# Tuning a nanobody against an M15 family peptidase

The target is an M15 family peptidase from Enterobacteriaceae: MSSYSYNHPLFGYVTYETAHTPAIFGDDITFTSGFNTDELSMIHIPQLAGITNFVSTIYFHNKAHNQLLSAFMEIENEGLLHHITNFNSVFNMRLRRPTNGKFSTLPSNHSFGIAIDINQGDGQNGISSAPLAPIFLKYGFGWGNSFTSPDPMHYEVNQFL

The starting nanobody, numbered sequentially along its chain: QVQLQESGGGLVQAGGSLRLSCAASGRTFSILAMAWFRQTPGKEREFVAAIDAGSGETLYADSVKGRLTISRGNAKNTVSLQMNVLKPDDTAVYYCAAKAIKLPGSVYYWGQGTQVTVSS

Modelled complex:
Amino acid sequence: MSSYSYNHPLFGYVTYETAHTPAIFGDDITFTSGFNTDELSMIHIPQLAGITNFVSTIYFHNKAHNQLLSAFMEIENEGLLHHITNFNSVFNMRLRRPTNGKFSTLPSNHSFGIAIDINQGDGQNGISSAPLAPIFLKYGFGWGNSFTSPDPMHYEVNQFL
Amino acid sequence: QVQLQESGGGLVQAGGSLRLSCAASGRTFSILAMAWFRQTPGKEREFVAAIDAGSGETLYADSVKGRLTISRGNAKNTVSLQMNVLKPDDTAVYYCAAKAIKLPGSVYYWGQGTQVTVSS
């Protein structure tokens, strides 16, 4: 077991552990202080029905339920739902994937239930989700296309509204 | 709870093909990923292939790339492993696994396994 800490922009000082055992799609973590999974609950996103056969009810951070639902409602009202071709697992307690051959000791923001991935399998790292980004930005999300190592599929809560 | 049931194992000659299937039941909406592992007697389980439950993104062990293919099955909540150009070294019990949400973390569920035997 290795123990780590860092200062999260939304949650402050967080501590966690990993065994560094290979796991499906990244190393699993367990939070030890500064964040509690009681902050997460299930939310139903009606707009996702029919897009994937596993997920229209997801775990997401309690403080972000309304802003997530509002984003999907506006996507629907603007006639933009057809830009969503798949929707990846949202909550997953893991380290960030390596970039440029360098391993990360930082948790993925999917571990806090504040991140979603859209159109991962489009062959362009999710860039086909781009028409949705202005709406997500309006509702307090950041778009991963703006990261130093761009991740166009990825959207995460920057500010609780 | 998630339950997993494998099928499709059997005896095949080297160079042949098999298709394994795994059906999930129970709280299937909690599944994050599904995978195949294999085990020979006296060794630890070896990762073979995985598929993300949402996106369908796949991951393979180096030893099976180009020969084995994981995909979603035709039936709901099913994954398949297409096994081509089989070698005697592929002889093992093949286990289906699912990584699923179980707050405060995740848990792995395992099937009972299906025997694949590749004769020379």
């Amino acid at each position: 077991m290795s123990s780590y800490s860092y200062n999260h922009p939304l949650f402050g000082y967080v501590t966690y552990e990993t065994a560094h055992t290979p796991a499906i799609f990244g190393d699993d973590i367990t939070f030890t202080s500064g964040f509690n999974t009681d902050e997460l609950s299930m939310i139903h996103i009606p707009q996702l029905a029919g897009i994937t056969n596993f997920v229209s009810t997801i775990y997401f951070h309690n403080k972000a339920h309304n802003q997530l639902l509002s984003a999907f409602m506006e996507i629907e009202n603007e006639g933009l739902l057809h830009h969503i071709t798949n929707f990846n697992s949202v909550f997953n307690m893991r380290l960030r994937r390596p970039t440029n051959g360098k391993f990360s000791t930082l948790p993925s923001n999917h571990s806090f239930g504040i991140a979603i991935d859209i159109n991962q399998g489009d062959g362009q790292n999710g860039i086909s989700s781009a028409p949705l980004a202005p709406i997500f930005l309006k509702y307090g999300f950041g778009w991963g296309n703006s990261f130093t190592s761009p991740d166009p599929m990825h959207y995460e809560v920057n500010q609780f509204l | 709870q998630v339950q997993l049931q494998e099928s499709g194992g059997g005896l095949v000659q080297a160079g042949g093909s098999l298709r394994l299937s795994c059906a999930a039941s129970g709280r299937t909406f909690s599944i994050l990923a599904m995978a195949w592992f294999r085990q020979t007697p006296g060794k630890e389980r070896e990762f073979v292939a995985a598929i993300d439950a949402g996106s369908g993104e796949t991951l393979y062990a180096d030893s099976v790339k180009g020969r084995l293919t994981i995909s979603r099955g035709n039936a709901k909540n099913t994954v398949s492993l297409q096994m081509n150009v089989l070698k005697p070294d592929d002889t093992a019990v093949y286990y289906c696994a699912a990584k699923a949400i179980k707050l405060p973390g995740s848990v792995y569920y395992w099937g009972q396994g299906t025997q694949v035997t590749v004769s020379s």

All structures and changes in binding here are computational predictions, unconfirmed by measurement.

## 1. S55G

Ser55 sits in the binder's CDR2, and its contacts are unknown because the starting nanobody has no reliable pose. How does S55G compare with the start?

It is predicted to bind better and becomes the baseline. The model now settles on a pose, with Gly55 grazing the target's Asn86. So light a contact explains little, but glycine may let the loop bend or approach more closely.

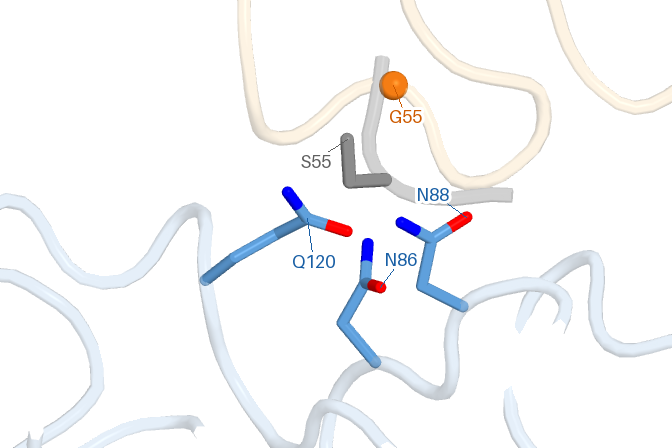
S55G near the target's Asn86, Asn88 and Gln120, with the old side chain gray, the new one orange and target residues blue. These views use one predicted model apiece and draw its polar contacts as dashes; only those that persist from model to model count as bonds in the text.

## 2. I101Y

In CDR3, Ile101 rests against the target's Tyr59 and Phe91. In which direction does I101Y push binding?

Downward, by prediction, so Ile101 stays. The variant has no dependable pose to inspect. Isoleucine offers a compact, greasy surface to those aromatic rings, and tyrosine may be too long or too polar to substitute.

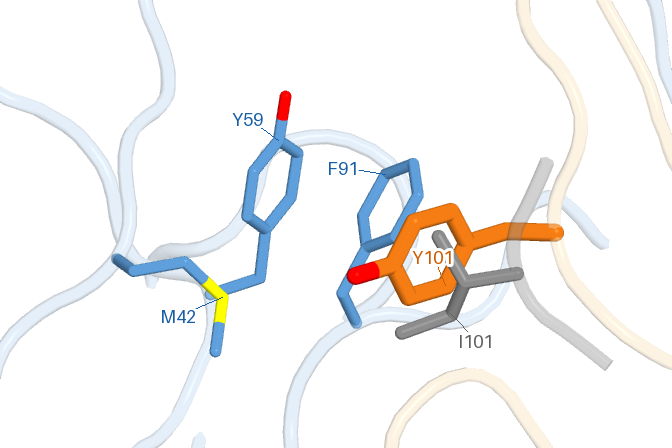
I101Y beside the target's Met42, Tyr59 and Phe91.

## 3. D52N and S106T

CDR2's Asp52 lies against the target's Phe25 and hydrogen-bonds to Asn88 and Gln120, while CDR3's Ser106 brushes the target's Asp28. True or false: D52N with S106T strengthens binding.

True, according to the model, and both replacements join the baseline. Asn52 keeps the bond to Gln120, and Thr106 lightly touches Asp28 and Met93. The contacts show no obvious gain. Shedding a charge beside Phe25 might help, but neither replacement can be credited separately.

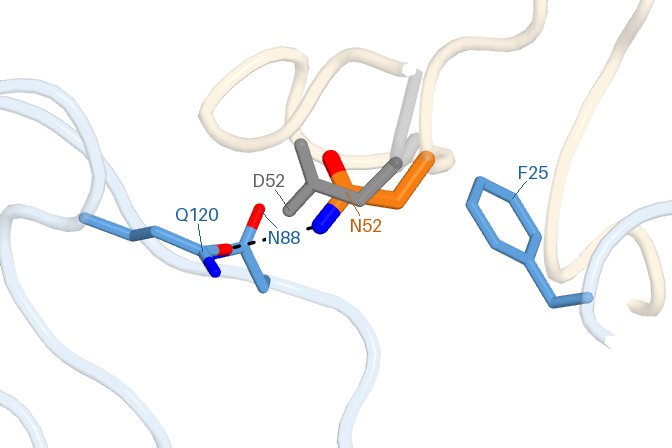
D52N with the target's Phe25, Asn88 and Gln120.

## 4. L32T and L103N

Leu32 in CDR1 leans on the target's Asn92, and Leu103 in CDR3 nestles against its Thr37, Tyr59 and Phe91. How does the affinity of a design with L32T and L103N compare with the baseline's?

Its predicted affinity falls far short, and both leucines stay. Thr32 only skims Phe91. Asn103 still sits against Thr37 and forms hydrogen bonds to it and Asp38, but leaves the aromatic pair. The new bonds probably cannot repay the lost hydrophobic packing, though either replacement could be responsible.

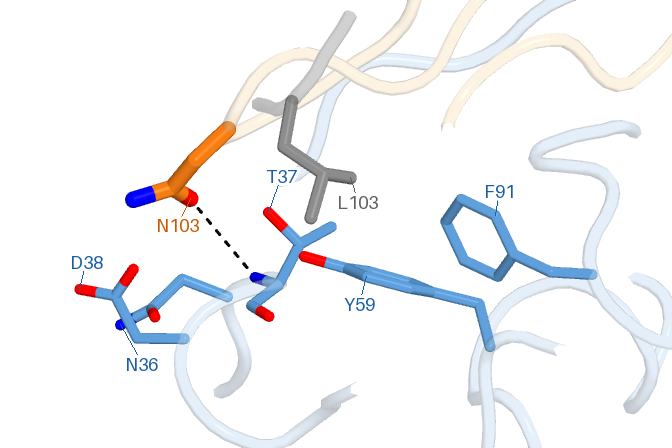
L103N among the target's Asn36, Thr37, Asp38, Tyr59 and Phe91.

## 5. A35T and L103N

Ala35, at the end of CDR1, contacts the target's Ile24, while Leu103 covers Thr37, Tyr59 and Phe91. Would combining A35T with L103N hurt binding?

Yes, it is predicted to hurt badly, so the baseline stands. No convincing pose emerges. Asn103 is the common suspect in this design and the previous one, but threonine might also crowd Ile24.

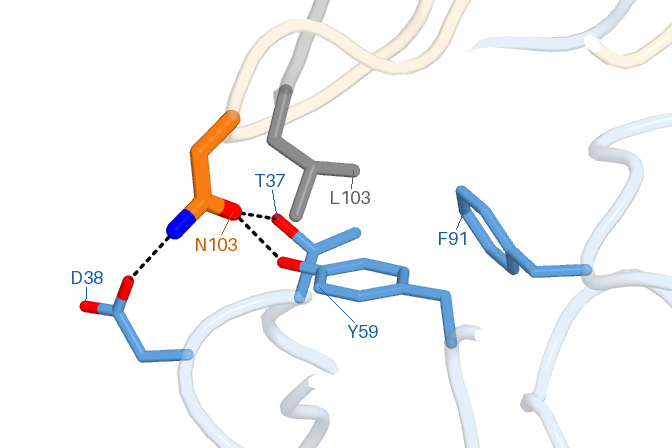
L103N with the target's Thr37, Asp38, Tyr59 and Phe91.

## 6. L103Y

L103Y changes only the binder leucine that meets the target's Thr37, Tyr59 and Phe91. How does this design compare with the baseline?

Its computed binding is much worse, and Leu103 is kept. The model cannot place the variant with confidence. Taken with the asparagine designs, this suggests that the patch prefers a medium-sized aliphatic side chain to either a polar amide or a bulky ring.

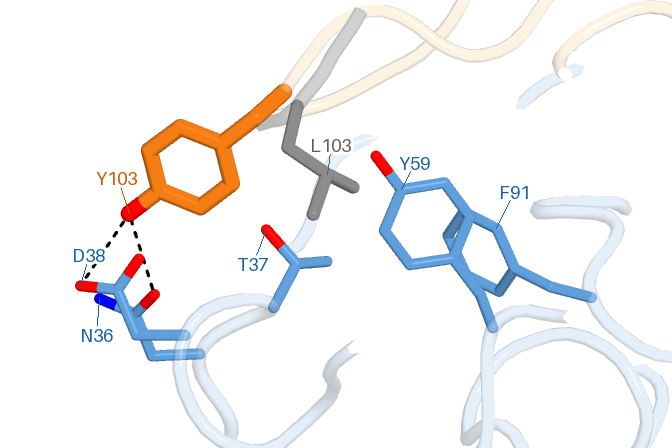
L103Y near the target's Asn36, Thr37, Asp38, Tyr59 and Phe91.

## 7. L59A

The binder's Leu59, in CDR2, presses on the target's Phe25. Which way does L59A move binding?

The prediction moves down, and the leucine remains. Ala59 makes no lasting contact with the target. Its methyl group is probably too short to help shield the Phe25 ring from water.

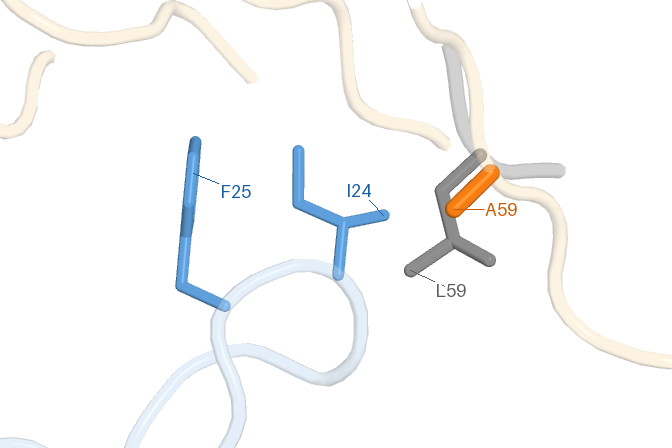
L59A beside the target's Ile24 and Phe25.

## 8. G56L

Gly56 in CDR2 passes lightly over the target's Asn86, Asn88, Gln120 and Gly121. True or false: G56L improves binding.

False; modelled binding weakens, so Gly56 stays. Leu56 does settle against Gln120, but the backbone hydrogen bond from the binder's Gly54 to Asn86 disappears. The added bulk seems to displace the loop from this polar surface.

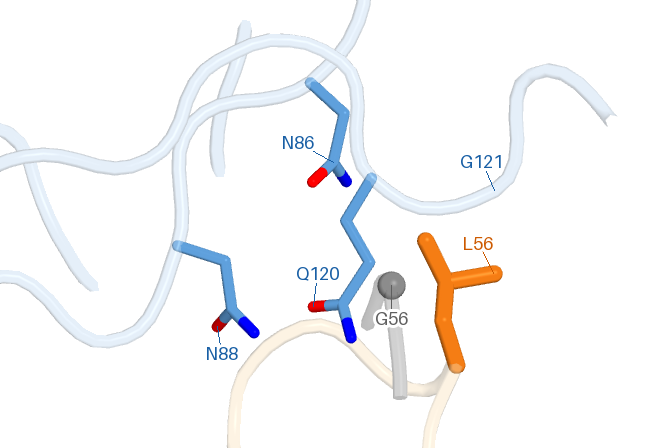
G56L with the target's Asn86, Asn88, Gln120 and Gly121.

## 9. N52A and Y108F

Asn52 in CDR2 hydrogen-bonds to the target's Gln120, and Tyr108 in CDR3 to its Asp28. How does a design with N52A and Y108F measure up in affinity?

It is expected to fall short of the baseline and is set aside. Ala52 contacts Phe25 and Phe108 contacts Ile24, but neither side chain can hydrogen-bond. The binder's Leu32 also slips off Asn92. Losing the polar links is a plausible cause, though their separate worth is unknown.

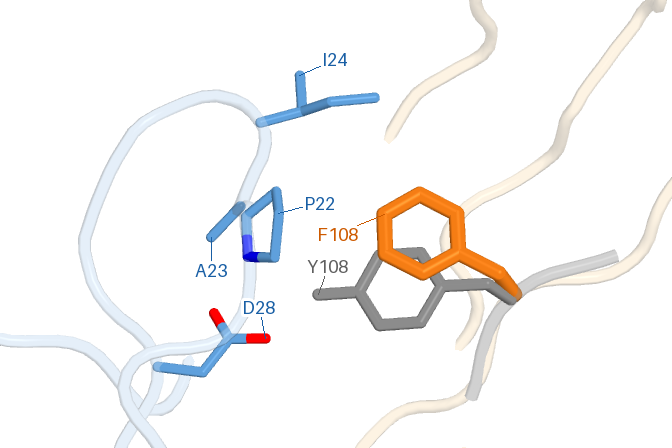
Y108F near the target's Pro22, Ala23, Ile24 and Asp28.

## 10. K99R

Lys99 in CDR3 forms a salt bridge with the target's Asp28. Would K99R harm binding?

Yes, the model says it would, and lysine is retained. Arg99 keeps the salt bridge and hydrogen-bonds to the target's Asn92 and Ile24 backbone, while the binder's Arg72 reaches Asn53. However, Tyr108 loses its bond to Asp28, and Leu32 leaves Asn92. Arginine's broader head may satisfy itself at its neighbors' expense.

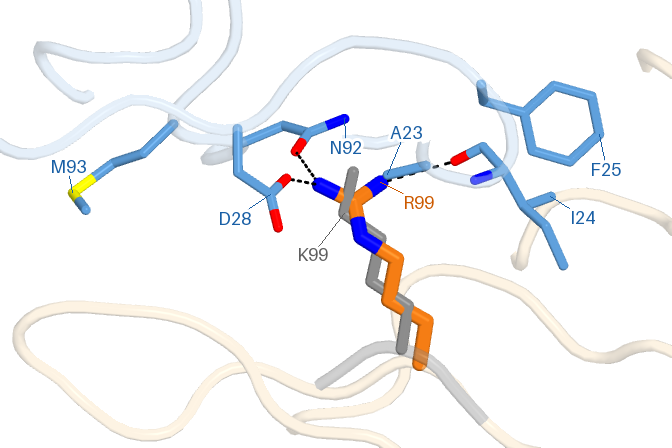
K99R among the target's Ala23, Ile24, Phe25, Asp28, Asn92 and Met93.

## 11. L32F

L32F puts a ring where CDR1's Leu32 leans on the target's Asn92. How does binding compare with the baseline?

It is predicted to be far worse, so Leu32 stays. No trustworthy pose is found, and crowding by the rigid ring is only a guess. The smaller threonine also appeared in a much weaker design, so leucine may be about the size that fits.

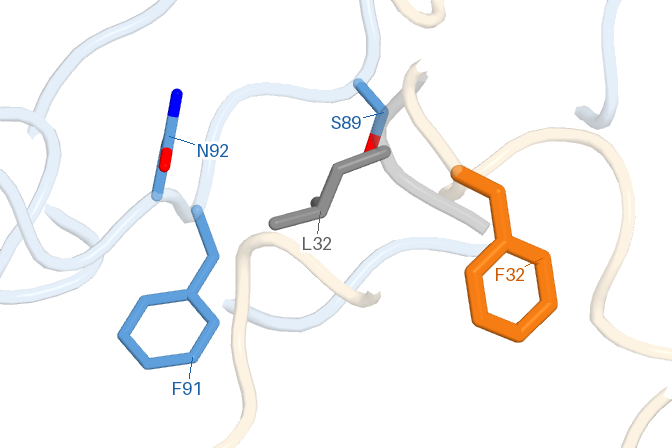
L32F laid onto the earlier design's pose, near the target's Ser89, Phe91 and Asn92.

## 12. G55V

CDR2's Gly55 now skims the target's Asn86 and Asn88. In which direction does G55V push binding?

Sharply downward in the prediction, and glycine is kept. Val55 meets Gln120, but the binder's Ala50 leaves Phe25, and the hydrogen bonds from Asn52 to Gln120 and from Gly54 to Asn86 vanish. Since serine also trails glycine here, the loop probably needs glycine's flexibility or lack of bulk.

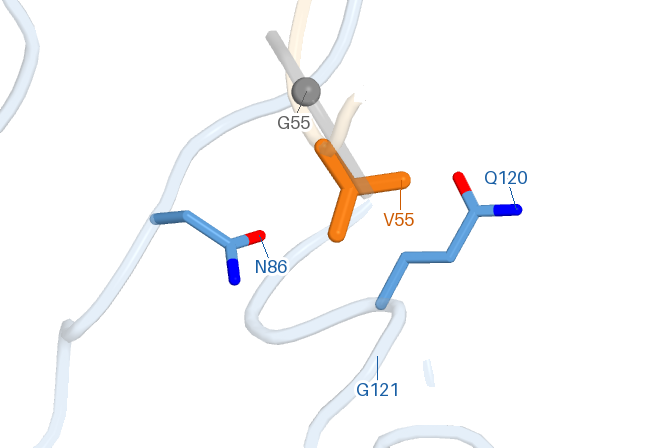
G55V beside the target's Asn86, Gln120 and Gly121.

## 13. P104T

Pro104 in CDR3 makes only glancing contact with the target's Thr37 and Met93. True or false: P104T strengthens binding.

False; computed binding drops, and proline remains. Thr104 has no persistent target contact. The binder's Lys76 reaches Asn53 and Leu103 gains a backbone hydrogen bond to Thr37, but Ile101 trades Tyr59 for Met93. Proline's rigidity may hold the loop's hydrophobic residues in position.

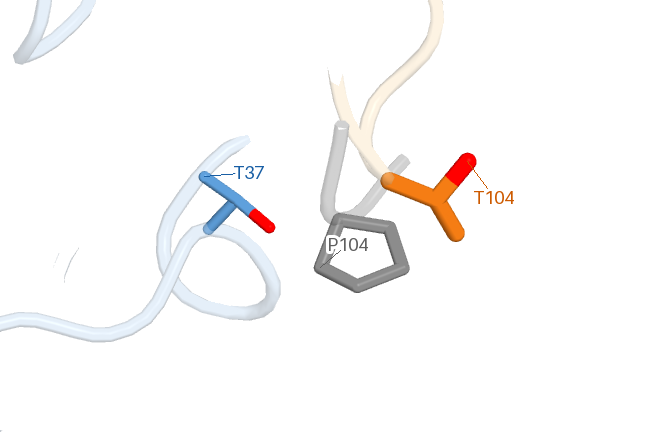
P104T next to the target's Thr37.

## 14. G105M

Gly105 in CDR3 just brushes the target's Met93. How does the G105M design compare with the baseline in affinity?

It is predicted to outperform it and becomes the new baseline. Met105 still only brushes Met93, but the binder's Lys99 now rests on Ile24, and Thr106 sits more firmly against Asp28. The benefit may be indirect, with methionine steadying a loop that glycine left flexible.

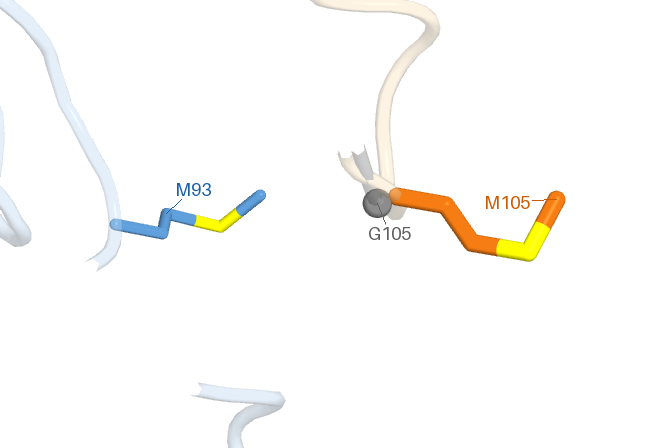
G105M next to the target's Met93.

## 15. K99N and M105R

The binder's Lys99 forms its salt bridge with Asp28, lies along Ile24, and hydrogen-bonds to the Ile24 backbone and Asn92. Met105 grazes the target's Met93. Would K99N with M105R hurt binding?

Yes, severely by prediction, and neither is adopted. The design has no reliable pose. Short, neutral asparagine cannot form the salt bridge, which is a likely cause, although Arg105 may contribute.

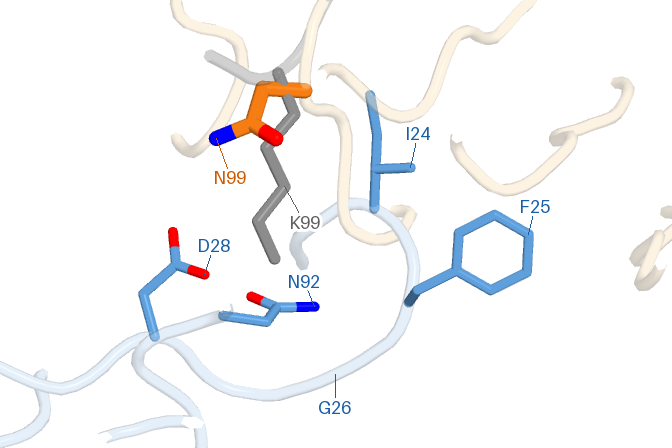
K99N laid onto the earlier design's pose, with the target's Ile24, Phe25, Gly26, Asp28 and Asn92.

## What this target wants

The best design comes from step 14 and carries S55G, D52N, S106T and G105M. It is predicted to bind far better than the start, with moderate confidence in the modelled interface.

Its sequence is: QVQLQESGGGLVQAGGSLRLSCAASGRTFSILAMAWFRQTPGKEREFVAAINAGGGETLYADSVKGRLTISRGNAKNTVSLQMNVLKPDDTAVYYCAAKAIKLPMTVYYWGQGTQVTVSS

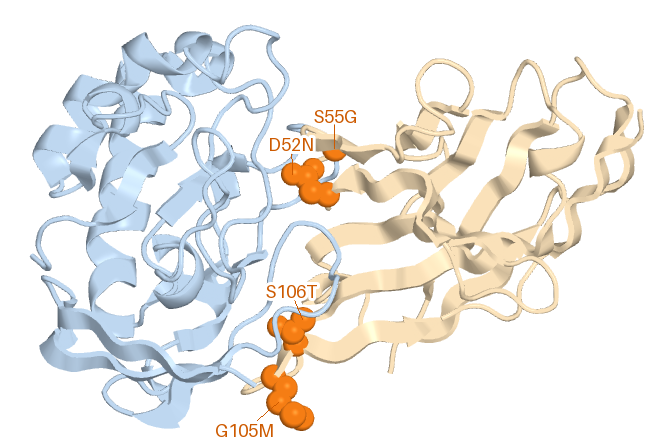
The final complex, with the target pale blue, the binder pale orange and side chains that differ from the start as orange spheres.

The predictions favor hydrophobic cover in two places. The target's Tyr59 and Phe91 suit the aliphatic Ile101 and Leu103. Its Ile24 and Phe25 are enclosed by binder residues including Ala33, Ala35, Phe37, Ala50 and Leu59, where shortening the leucine is unfavorable. Nearby, Leu32 appears well sized for the target's Asn92.

For polar contacts, the predictions favor Lys99 and Tyr108 at the target's Asp28, and Asn52 at its Gln120. The binder's Glu57 adds a salt bridge to Arg97 and Phe29 rests on Met42, though neither was varied.

Loop shape seems to matter too, with glycine favored at binder positions 55 and 56, proline at 104, and methionine over glycine at 105. The models argue against aromatic replacements at 32, 101 and 103, bulk at 55 and 56, and new contacts that come at the cost of a neighbor's packing or hydrogen bonds.